Side-chain changes in a minibinder for a sulfur carrier protein

The target is the molybdopterin synthase sulfur carrier subunit from a Verrucomicrobiota bacterium.

Target sequence: MKSYKHNLANPLTSILSPSEAERRTNTNTMRIRVQFHAQLRDLVGMRELDVDIAEGATVHDLLEKIYAQQPALRPHNKSILIGVGVEFVDRNYKLKPGEEIAIMPPVQGG

Starting binder sequence: EPLSEEEMLDRVEQYAGPDQAYLVRYLFKSAVKELRRGREPIEEIVDALEDELKKHVPDFPEEGIELMKDYLYERYQ

Modelled complex:
């Protein structure tokens, strides 16, 4: 007669734990200062704009927020240069809190 | 007498031609701004300036780049 021990298995597993639920609600924003240069300054009618945006946002995300407020810039999306410090960055650049971002027209005509 | 920032910019912009002068001025002024903040070593800022000029203003002559670099090192080193 063979008595049998229980299986190895499988405590209950919750799809969501309290820790994961708390992590999901822990979203922060950051402030980015945007400076418009050259003829883009005249196009938008301002020199600078502060934008509050989610931490982890990219230049692409920032530009979409700007275009929502300044739709005249959207047609120039492919041609504008994005400066951070001394460098020009692409749209995938991840923004850091407190950064100043320069938006400027291209050198080439077209 | 050492050149002022504006005298340096006037000289450097003559290397650039009118279509490129604004971008050259922007990059140089950005380098000065970063140097005044003092958060990065001068070598990193000057290297970034040179790299961005070569990438975005490829016709800008080496003489102009060297003039900018010499100015920045003399003033901020």
């Amino acid at each position: 007669m063979k008595s049998y021990k229980h299986n190895l298995a499988n405590p209950l597993t919750s799809i969501l734990s309290p820790s994961e639920a708390e992590r999901r609600t822990n979203t922060n924003t950051m402030r980015i200062r945007v400076q418009f240069h050259a003829q883009l300054r005249d196009l938008v009618g301002m020199r600078e704009l502060d934008v509050d945006i989610a931490e982890g946002a990219t230049v692409h995300d920032l530009l979409e927020k700007i275009y929502a407020q300044q739709p005249a810039l959207r047609p120039h999306n492919k041609s504008i240069l994005i400066g951070v410090g001394v460098e020009f960055v692409d749209r995938n650049y991840k923004l850091k809190p407190g950064e100043e971002i320069a938006i400027m027209p291209p050198v080439q005509g077209g | 007498e050492p050149l002022s920032e504006e005298e340096m910019l006037d000289r450097v912009e003559q290397y650039a031609g009118p279509d490129q002068a604004y971008l050259v001025r922007y990059l140089f002024k950005s380098a000065v701004k970063e140097l005044r903040r003092g958060r990065e070593p001068i070598e990193e800022i000057v290297d970034a300036l040179e790299d961005e000029l070569k990438k975005h203003v490829p016709d800008f002559p080496e003489e102009g780049i060297e003039l900018m670099k010499d100015y920045l090192y003399e003033r901020y080193q």

All structures and binding outcomes described here come from computation, and none has been measured.

1. The variant L23R/Y26D scores far below the starting design, which remains the parent. In the binder's second helix, Leu23 lies against target Leu81, Phe88, Met104 and Val107, and Tyr26 against target His37, Phe88, Ala102 and Met104. The variant cannot be placed reliably on the target. Putting charges against this largely nonpolar surface is probably costly, although the two changes cannot be judged separately.

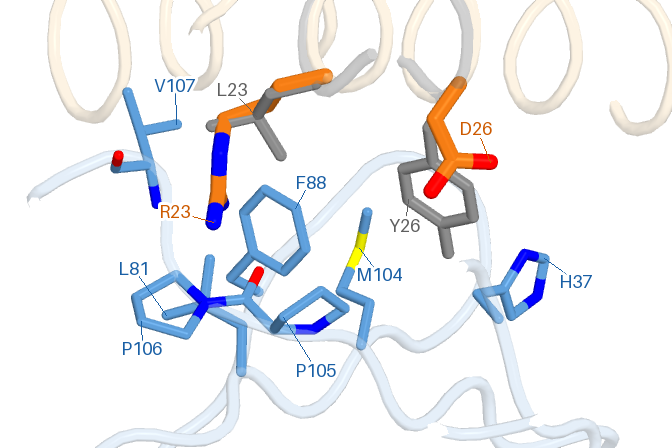
L23R/Y26D is overlaid on the parent's pose near target Leu81, Phe88 and Met104, with old side chains gray, new ones orange and target residues blue. Each close-up shows one of several predicted models, with close polar atoms joined by dashes; the discussion ignores those that don't recur across predictions.

2. With S30T/H56I, predicted binding is improved, and this variant becomes the parent. Binder Ser30 touches target Val86, whereas threonine, with its extra methyl group, also reaches Gly85. In the third helix, Ile56 replaces histidine against target Phe88. Both changes add nonpolar character beside nonpolar partners, and either may account for the gain. Binder Leu27 now meets target Val86, while binder Leu23 loses Phe88 and Val107.

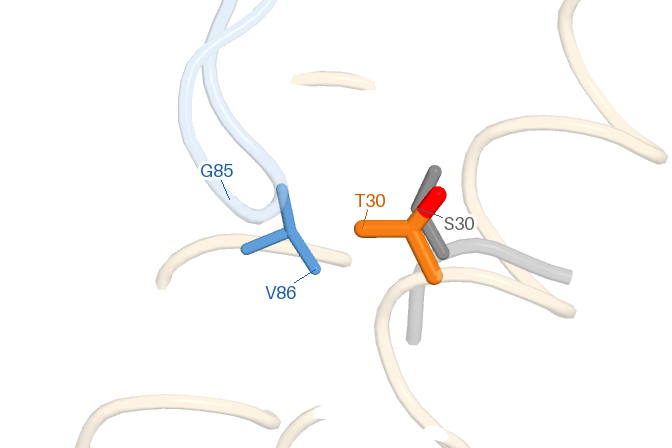
S30T is shown beside target Gly85 and Val86.

3. Predicted binding is sharply reduced by Y22W/Y26S. In the parent, binder Tyr22 rests on target Ala38, Met104, Pro105, Val107 and Gln108, one helical turn from binder Tyr26. The variant has no dependable docked position. Tryptophan may be too bulky for the first site, or serine too small to cover target Phe88 and Met104 at the second.

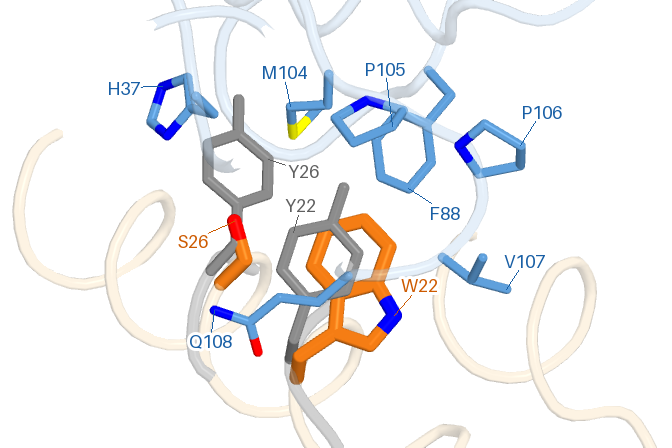
Y22W/Y26S is superimposed on the parent's pose near target His37, Phe88, Met104 and Val107.

4. A48R scores below the parent and is not kept. Ala48, in the binder's third helix, only grazes target Val86 and Glu87. Arginine lies against Glu87, but forms no salt bridge despite the opposite charges. Binder Tyr26 also gains a hydrogen bond to the backbone of target Gly85, so the contacts do not explain the decline.

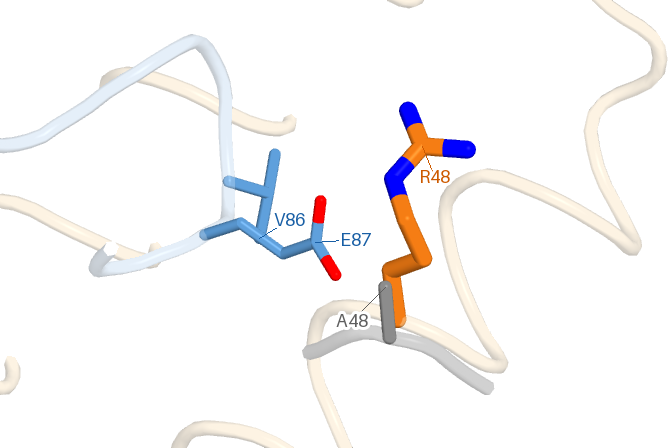
A48R is shown with target Val86 and Glu87.

5. The modelled interface deteriorates with L23V. Binder Leu23 reaches target Leu81 in the parent, while the shorter valine meets Phe88 and Val107 instead. New hydrogen bonds from binder Tyr22 and Tyr26 to the target backbone do not compensate. Leucine's reach may matter here, and valine, which branches close to the backbone, is also less suited to a helix.

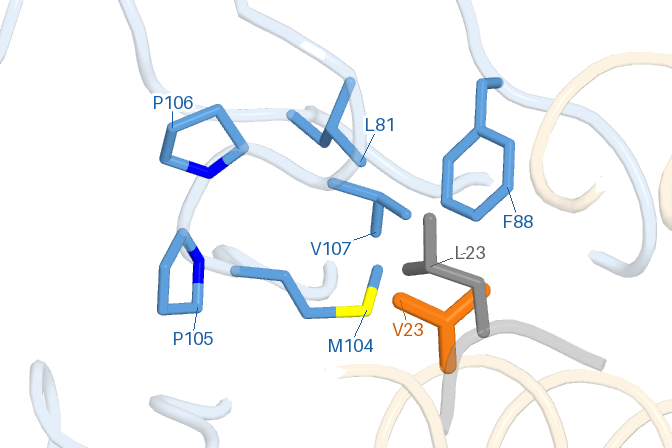
L23V is shown among target Leu81, Phe88, Met104 and Val107.

6. For L23I/Y26L, predicted binding is greatly reduced. The parent's contacts from Leu23 to target Leu81, and from Tyr26 to target His37, Phe88, Ala102 and Met104, give way to an uncertain binding position. Both replacements are hydrophobic, so nonpolar character alone appears insufficient. The shape of leucine, the broad ring of tyrosine or both may be needed.

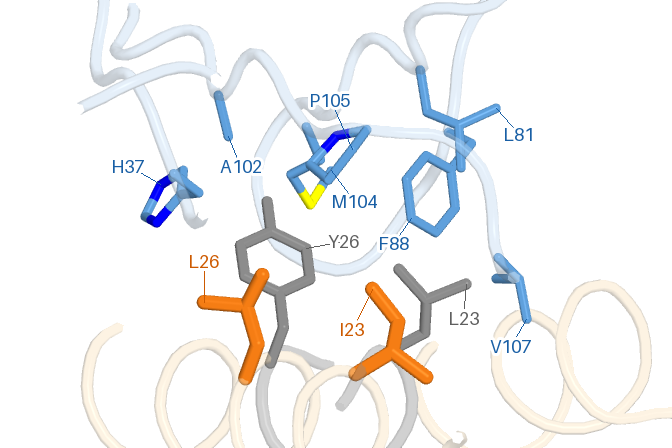
L23I/Y26L is shown near target His37, Leu81, Phe88, Ala102 and Met104.

7. K33H falls far below the parent. Lys33, in the binder's second helix, forms a salt bridge with target Glu100. Histidine is shorter and mostly uncharged at neutral pH, and makes only a hydrogen bond to that glutamate. Binder Arg37 loses its own salt bridge to Glu100 as well. The result suggests that this acidic site needs a long, positively charged partner.

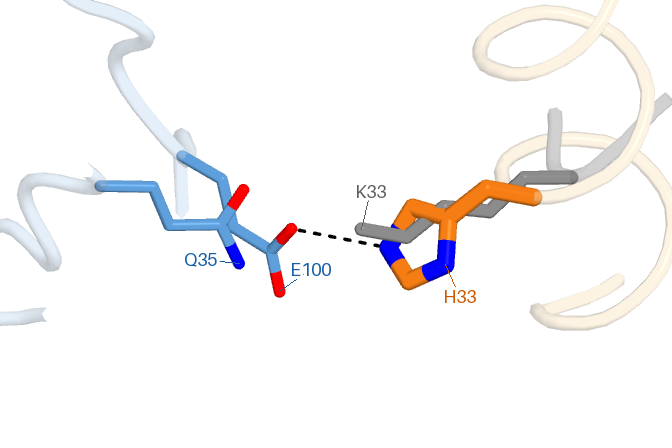
K33H is shown with target Gln35 and Glu100.

8. Y22K causes a steep deterioration in the modelled interface. Binder Tyr22 covers target Ala38, Met104, Pro105, Val107 and Gln108, but lysine holds no lasting contact with the target. Binder Leu23 picks up target Val107 without making good the loss. A flexible, charged chain is probably a poor substitute for a flat ring on this mostly nonpolar patch.

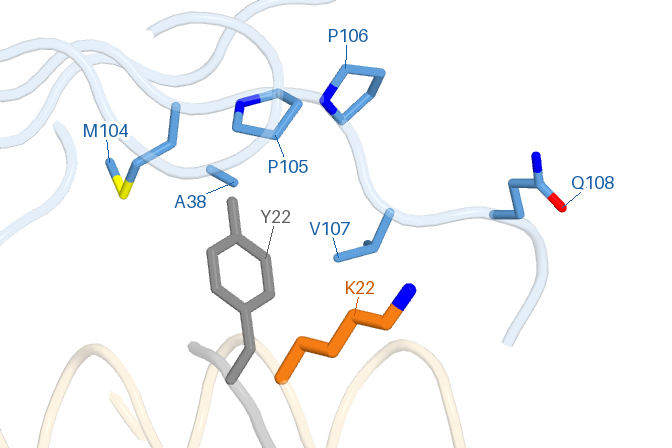
Y22K is shown near target Ala38, Met104, Pro105, Val107 and Gln108.

9. Predicted binding is much reduced with E52R. Glu52, in the binder's third helix, lies against target Glu87 and Phe88. Although arginine might be expected to complement Glu87, no reliable complex emerges. The longer side chain may not fit here, which would make charge alone a poor guide.

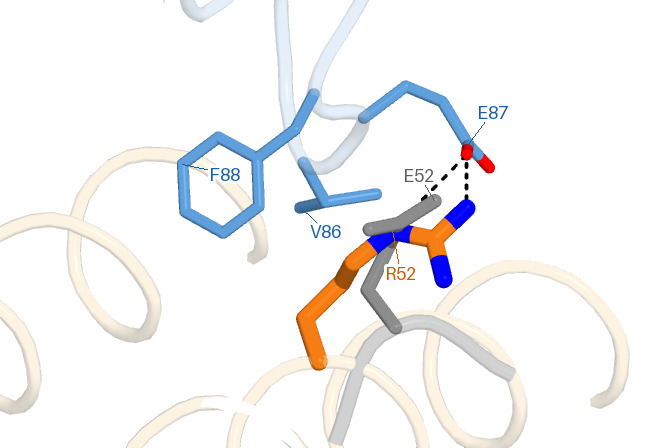
E52R is shown near target Val86, Glu87 and Phe88.

10. Y22H scores above the parent and replaces it. Like tyrosine, binder His22 rests on target Ala38, Pro105, Val107 and Gln108. It gives up contact with Met104 but adds a hydrogen bond to the Pro105 backbone. Binder Leu23 now meets Met104, and binder Asp19 forms a backbone-to-backbone hydrogen bond with Gln108. A compact, polar ring seems to let the binder settle against this target loop.

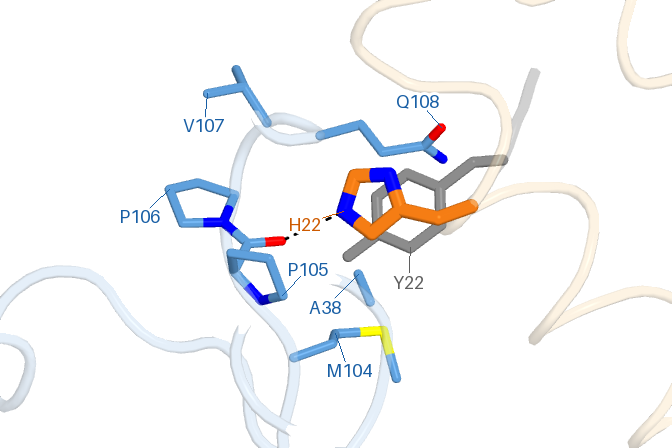
Y22H is shown against target Ala38, Pro105, Val107 and Gln108.

11. With D19G/T30Q, the modelled interface deteriorates. Asp19, in the loop before the binder's second helix, hydrogen-bonds through its backbone to target Gln108, whereas glycine merely brushes Pro106, Val107 and Gln108. Binder His22 also loses Gln108. At binder position 30, glutamine keeps threonine's contacts with target Gly85 and Val86. Added loop flexibility is a plausible cause, though the glutamine may contribute.

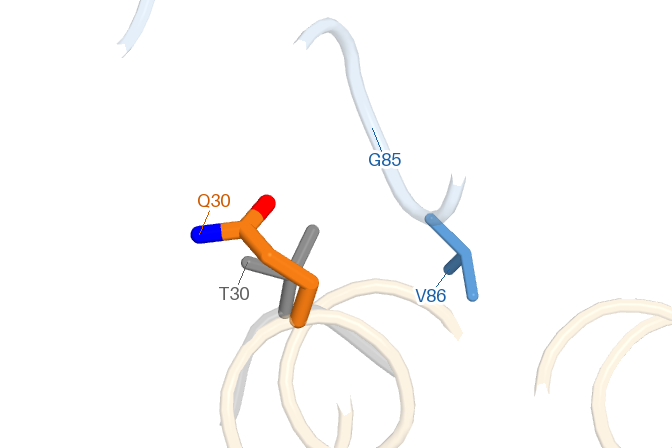
T30Q is shown beside target Gly85 and Val86.

12. The variant E34L/E52D scores far below the parent. Binder Glu34, in the second helix, has only marginal contact with target Val86. Binder Glu52 lies against target Glu87 and Phe88 and hydrogen-bonds to the Phe88 backbone. The variant's placement is too uncertain to assign contacts. Aspartate may be too short to preserve that bond, but an effect of Leu34 cannot be excluded.

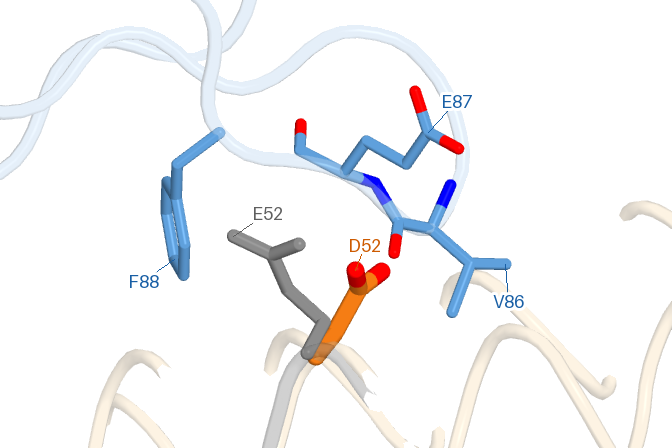
E52D is overlaid on the parent's pose near target Val86, Glu87 and Phe88.

13. A48R/E52Q improves predicted binding and is carried forward as the parent. Binder Arg48 rests on target Val86, which alanine only skims. Binder Gln52 keeps the hydrogen bond to the target Phe88 backbone while removing a negative charge beside target Glu87. Binder Pro18 gains a backbone hydrogen bond to target Gln108. Since A48R alone scores below an earlier parent, the benefit may come from glutamine or from the combination, but Q52 is never tested without Arg48.

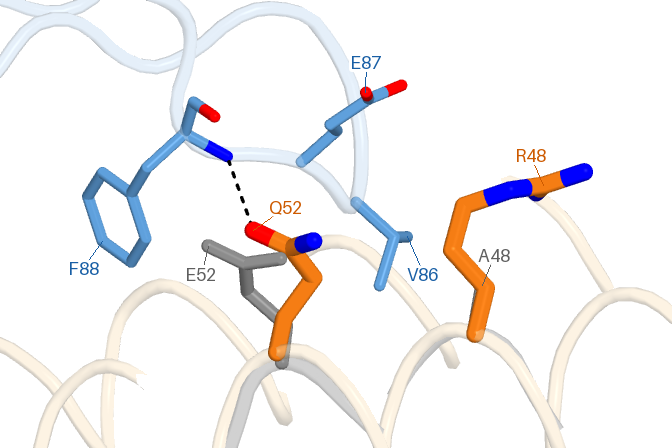
A48R/E52Q is shown with target Val86, Glu87 and Phe88.

14. Under L23H/L27F, the modelled interface deteriorates severely. Histidine at binder position 23 keeps target Met104 but loses Leu81, touching Val107 and hydrogen-bonding to the Pro105 backbone instead. Binder His22 loses its own bond to Pro105, and binder Pro18 and Asp19 lose theirs to target Gln108. Binder Phe27 retains leucine's contacts with target Val86 and Phe88. Either new ring could be disturbing the fit.

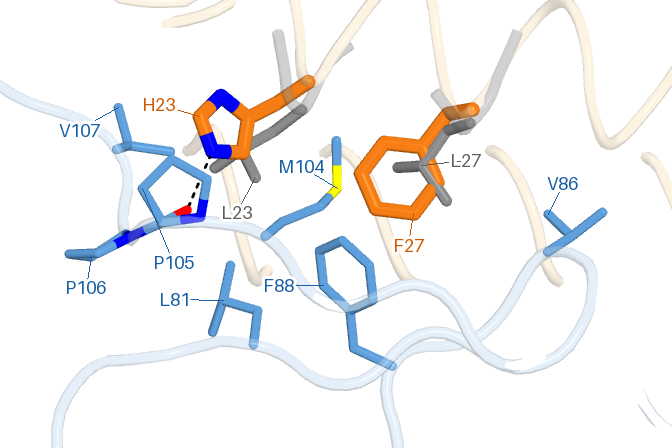
L23H/L27F is shown among target Leu81, Val86, Phe88, Met104 and Pro105.

15. G17K greatly reduces predicted binding. Neither glycine nor lysine at this binder loop position makes sustained contact with the target. Nevertheless, neighboring Pro18 and Asp19 lose their backbone hydrogen bonds to target Gln108, and binder His22 loses target Val107. Glycine can adopt backbone angles unfavorable to other residues, so it probably allows the loop shape that presents those groups.

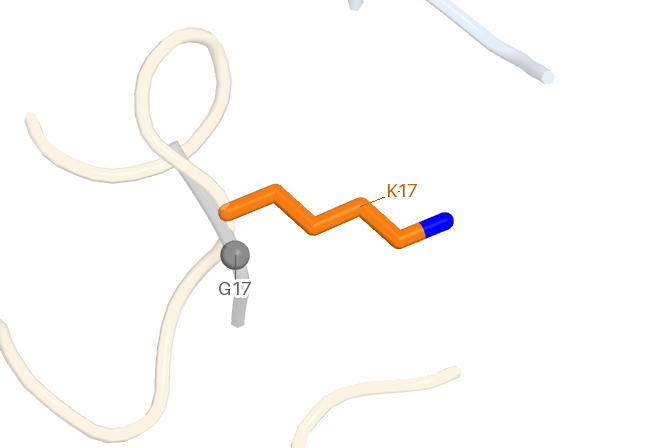
G17K is shown with no target residue near enough to be drawn.

16. D19G/F60Y scores below the parent. Binder Gly19 again only brushes the target loop, giving up Asp19's backbone bond to Gln108. Binder Pro18 loses its bond too, and binder His22 loses target Val107 and Gln108. Binder loop position 60 has no persistent target contact as either phenylalanine or tyrosine. The resemblance to variant 11 points toward Gly19, although neither variant isolates it.

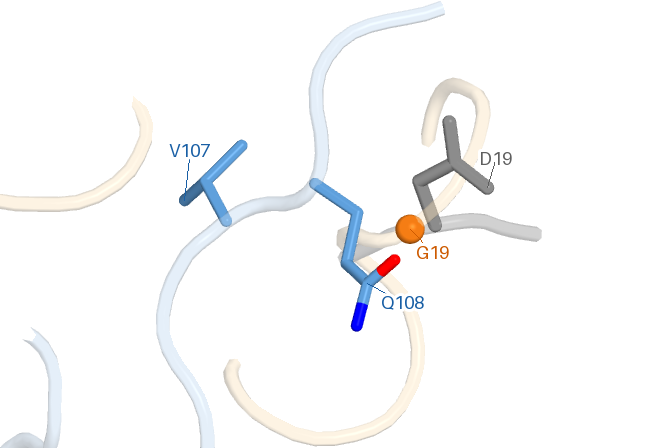
D19G is shown beside target Val107 and Gln108.

17. Predicted binding is reduced with L23F/A31S. Binder Phe23 keeps leucine's contacts with target Leu81 and Met104 and extends to Phe88 and Pro106. Binder position 31, in the same helix, scarcely meets target Val86 as either alanine or serine. Elsewhere, binder Leu27 and Leu49 lose Val86, and binder Pro18 loses its bond to target Gln108. The larger ring may displace its neighbors, or serine may weaken the helix.

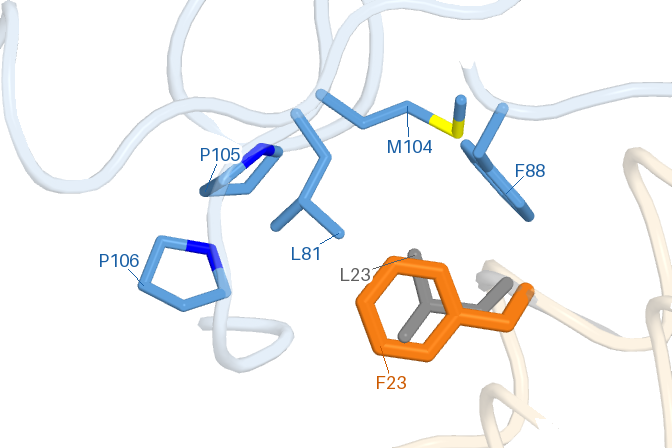
L23F is shown among target Leu81, Phe88, Met104 and Pro106.

The best design overall is variant 13, which carries Y22H/S30T/A48R/E52Q/H56I. It scores far above the starting design, and its interface is predicted with confidence.

Final binder sequence: EPLSEEEMLDRVEQYAGPDQAHLVRYLFKTAVKELRRGREPIEEIVDRLEDQLKKIVPDFPEEGIELMKDYLYERYQ

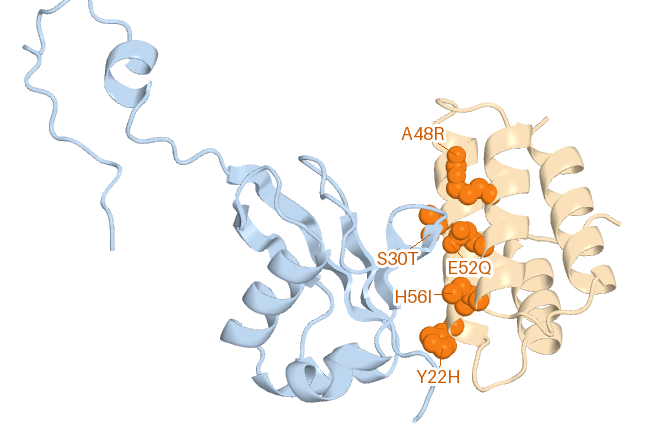
The final complex is shown with the target pale blue, the binder pale orange and the side chains that differ from the start as orange spheres.

The predictions favor a binder that covers target Leu81, Val86, Phe88 and Met104 with closely fitting nonpolar side chains. Binder Leu23 and Tyr26 are central, and every variant altering either scores lower, although only L23V does so in isolation. Binder Leu27, Thr30, Arg48 and Leu49 surround target Val86, and binder Ile56 meets Phe88.

Around this core, the predictions favor specific polar partners. Histidine at binder position 22 supplies a small ring and a hydrogen bond to the target Pro105 backbone. Binder Lys33 pairs with target Glu100. Neutral binder Gln52, accompanied by Arg48, lies beside target Glu87 and bonds to the Phe88 backbone. Binder Gly17 appears to position Pro18 and Asp19 for backbone bonds to target Gln108.

The modelled results argue against charged residues at binder positions 22, 23 and 26, against giving up the positive charge at 33, and against lengthening or shortening the side chain at 52. They also favor leaving the loop from Gly17 to Asp19 intact, including the glycine that holds no contact with the target.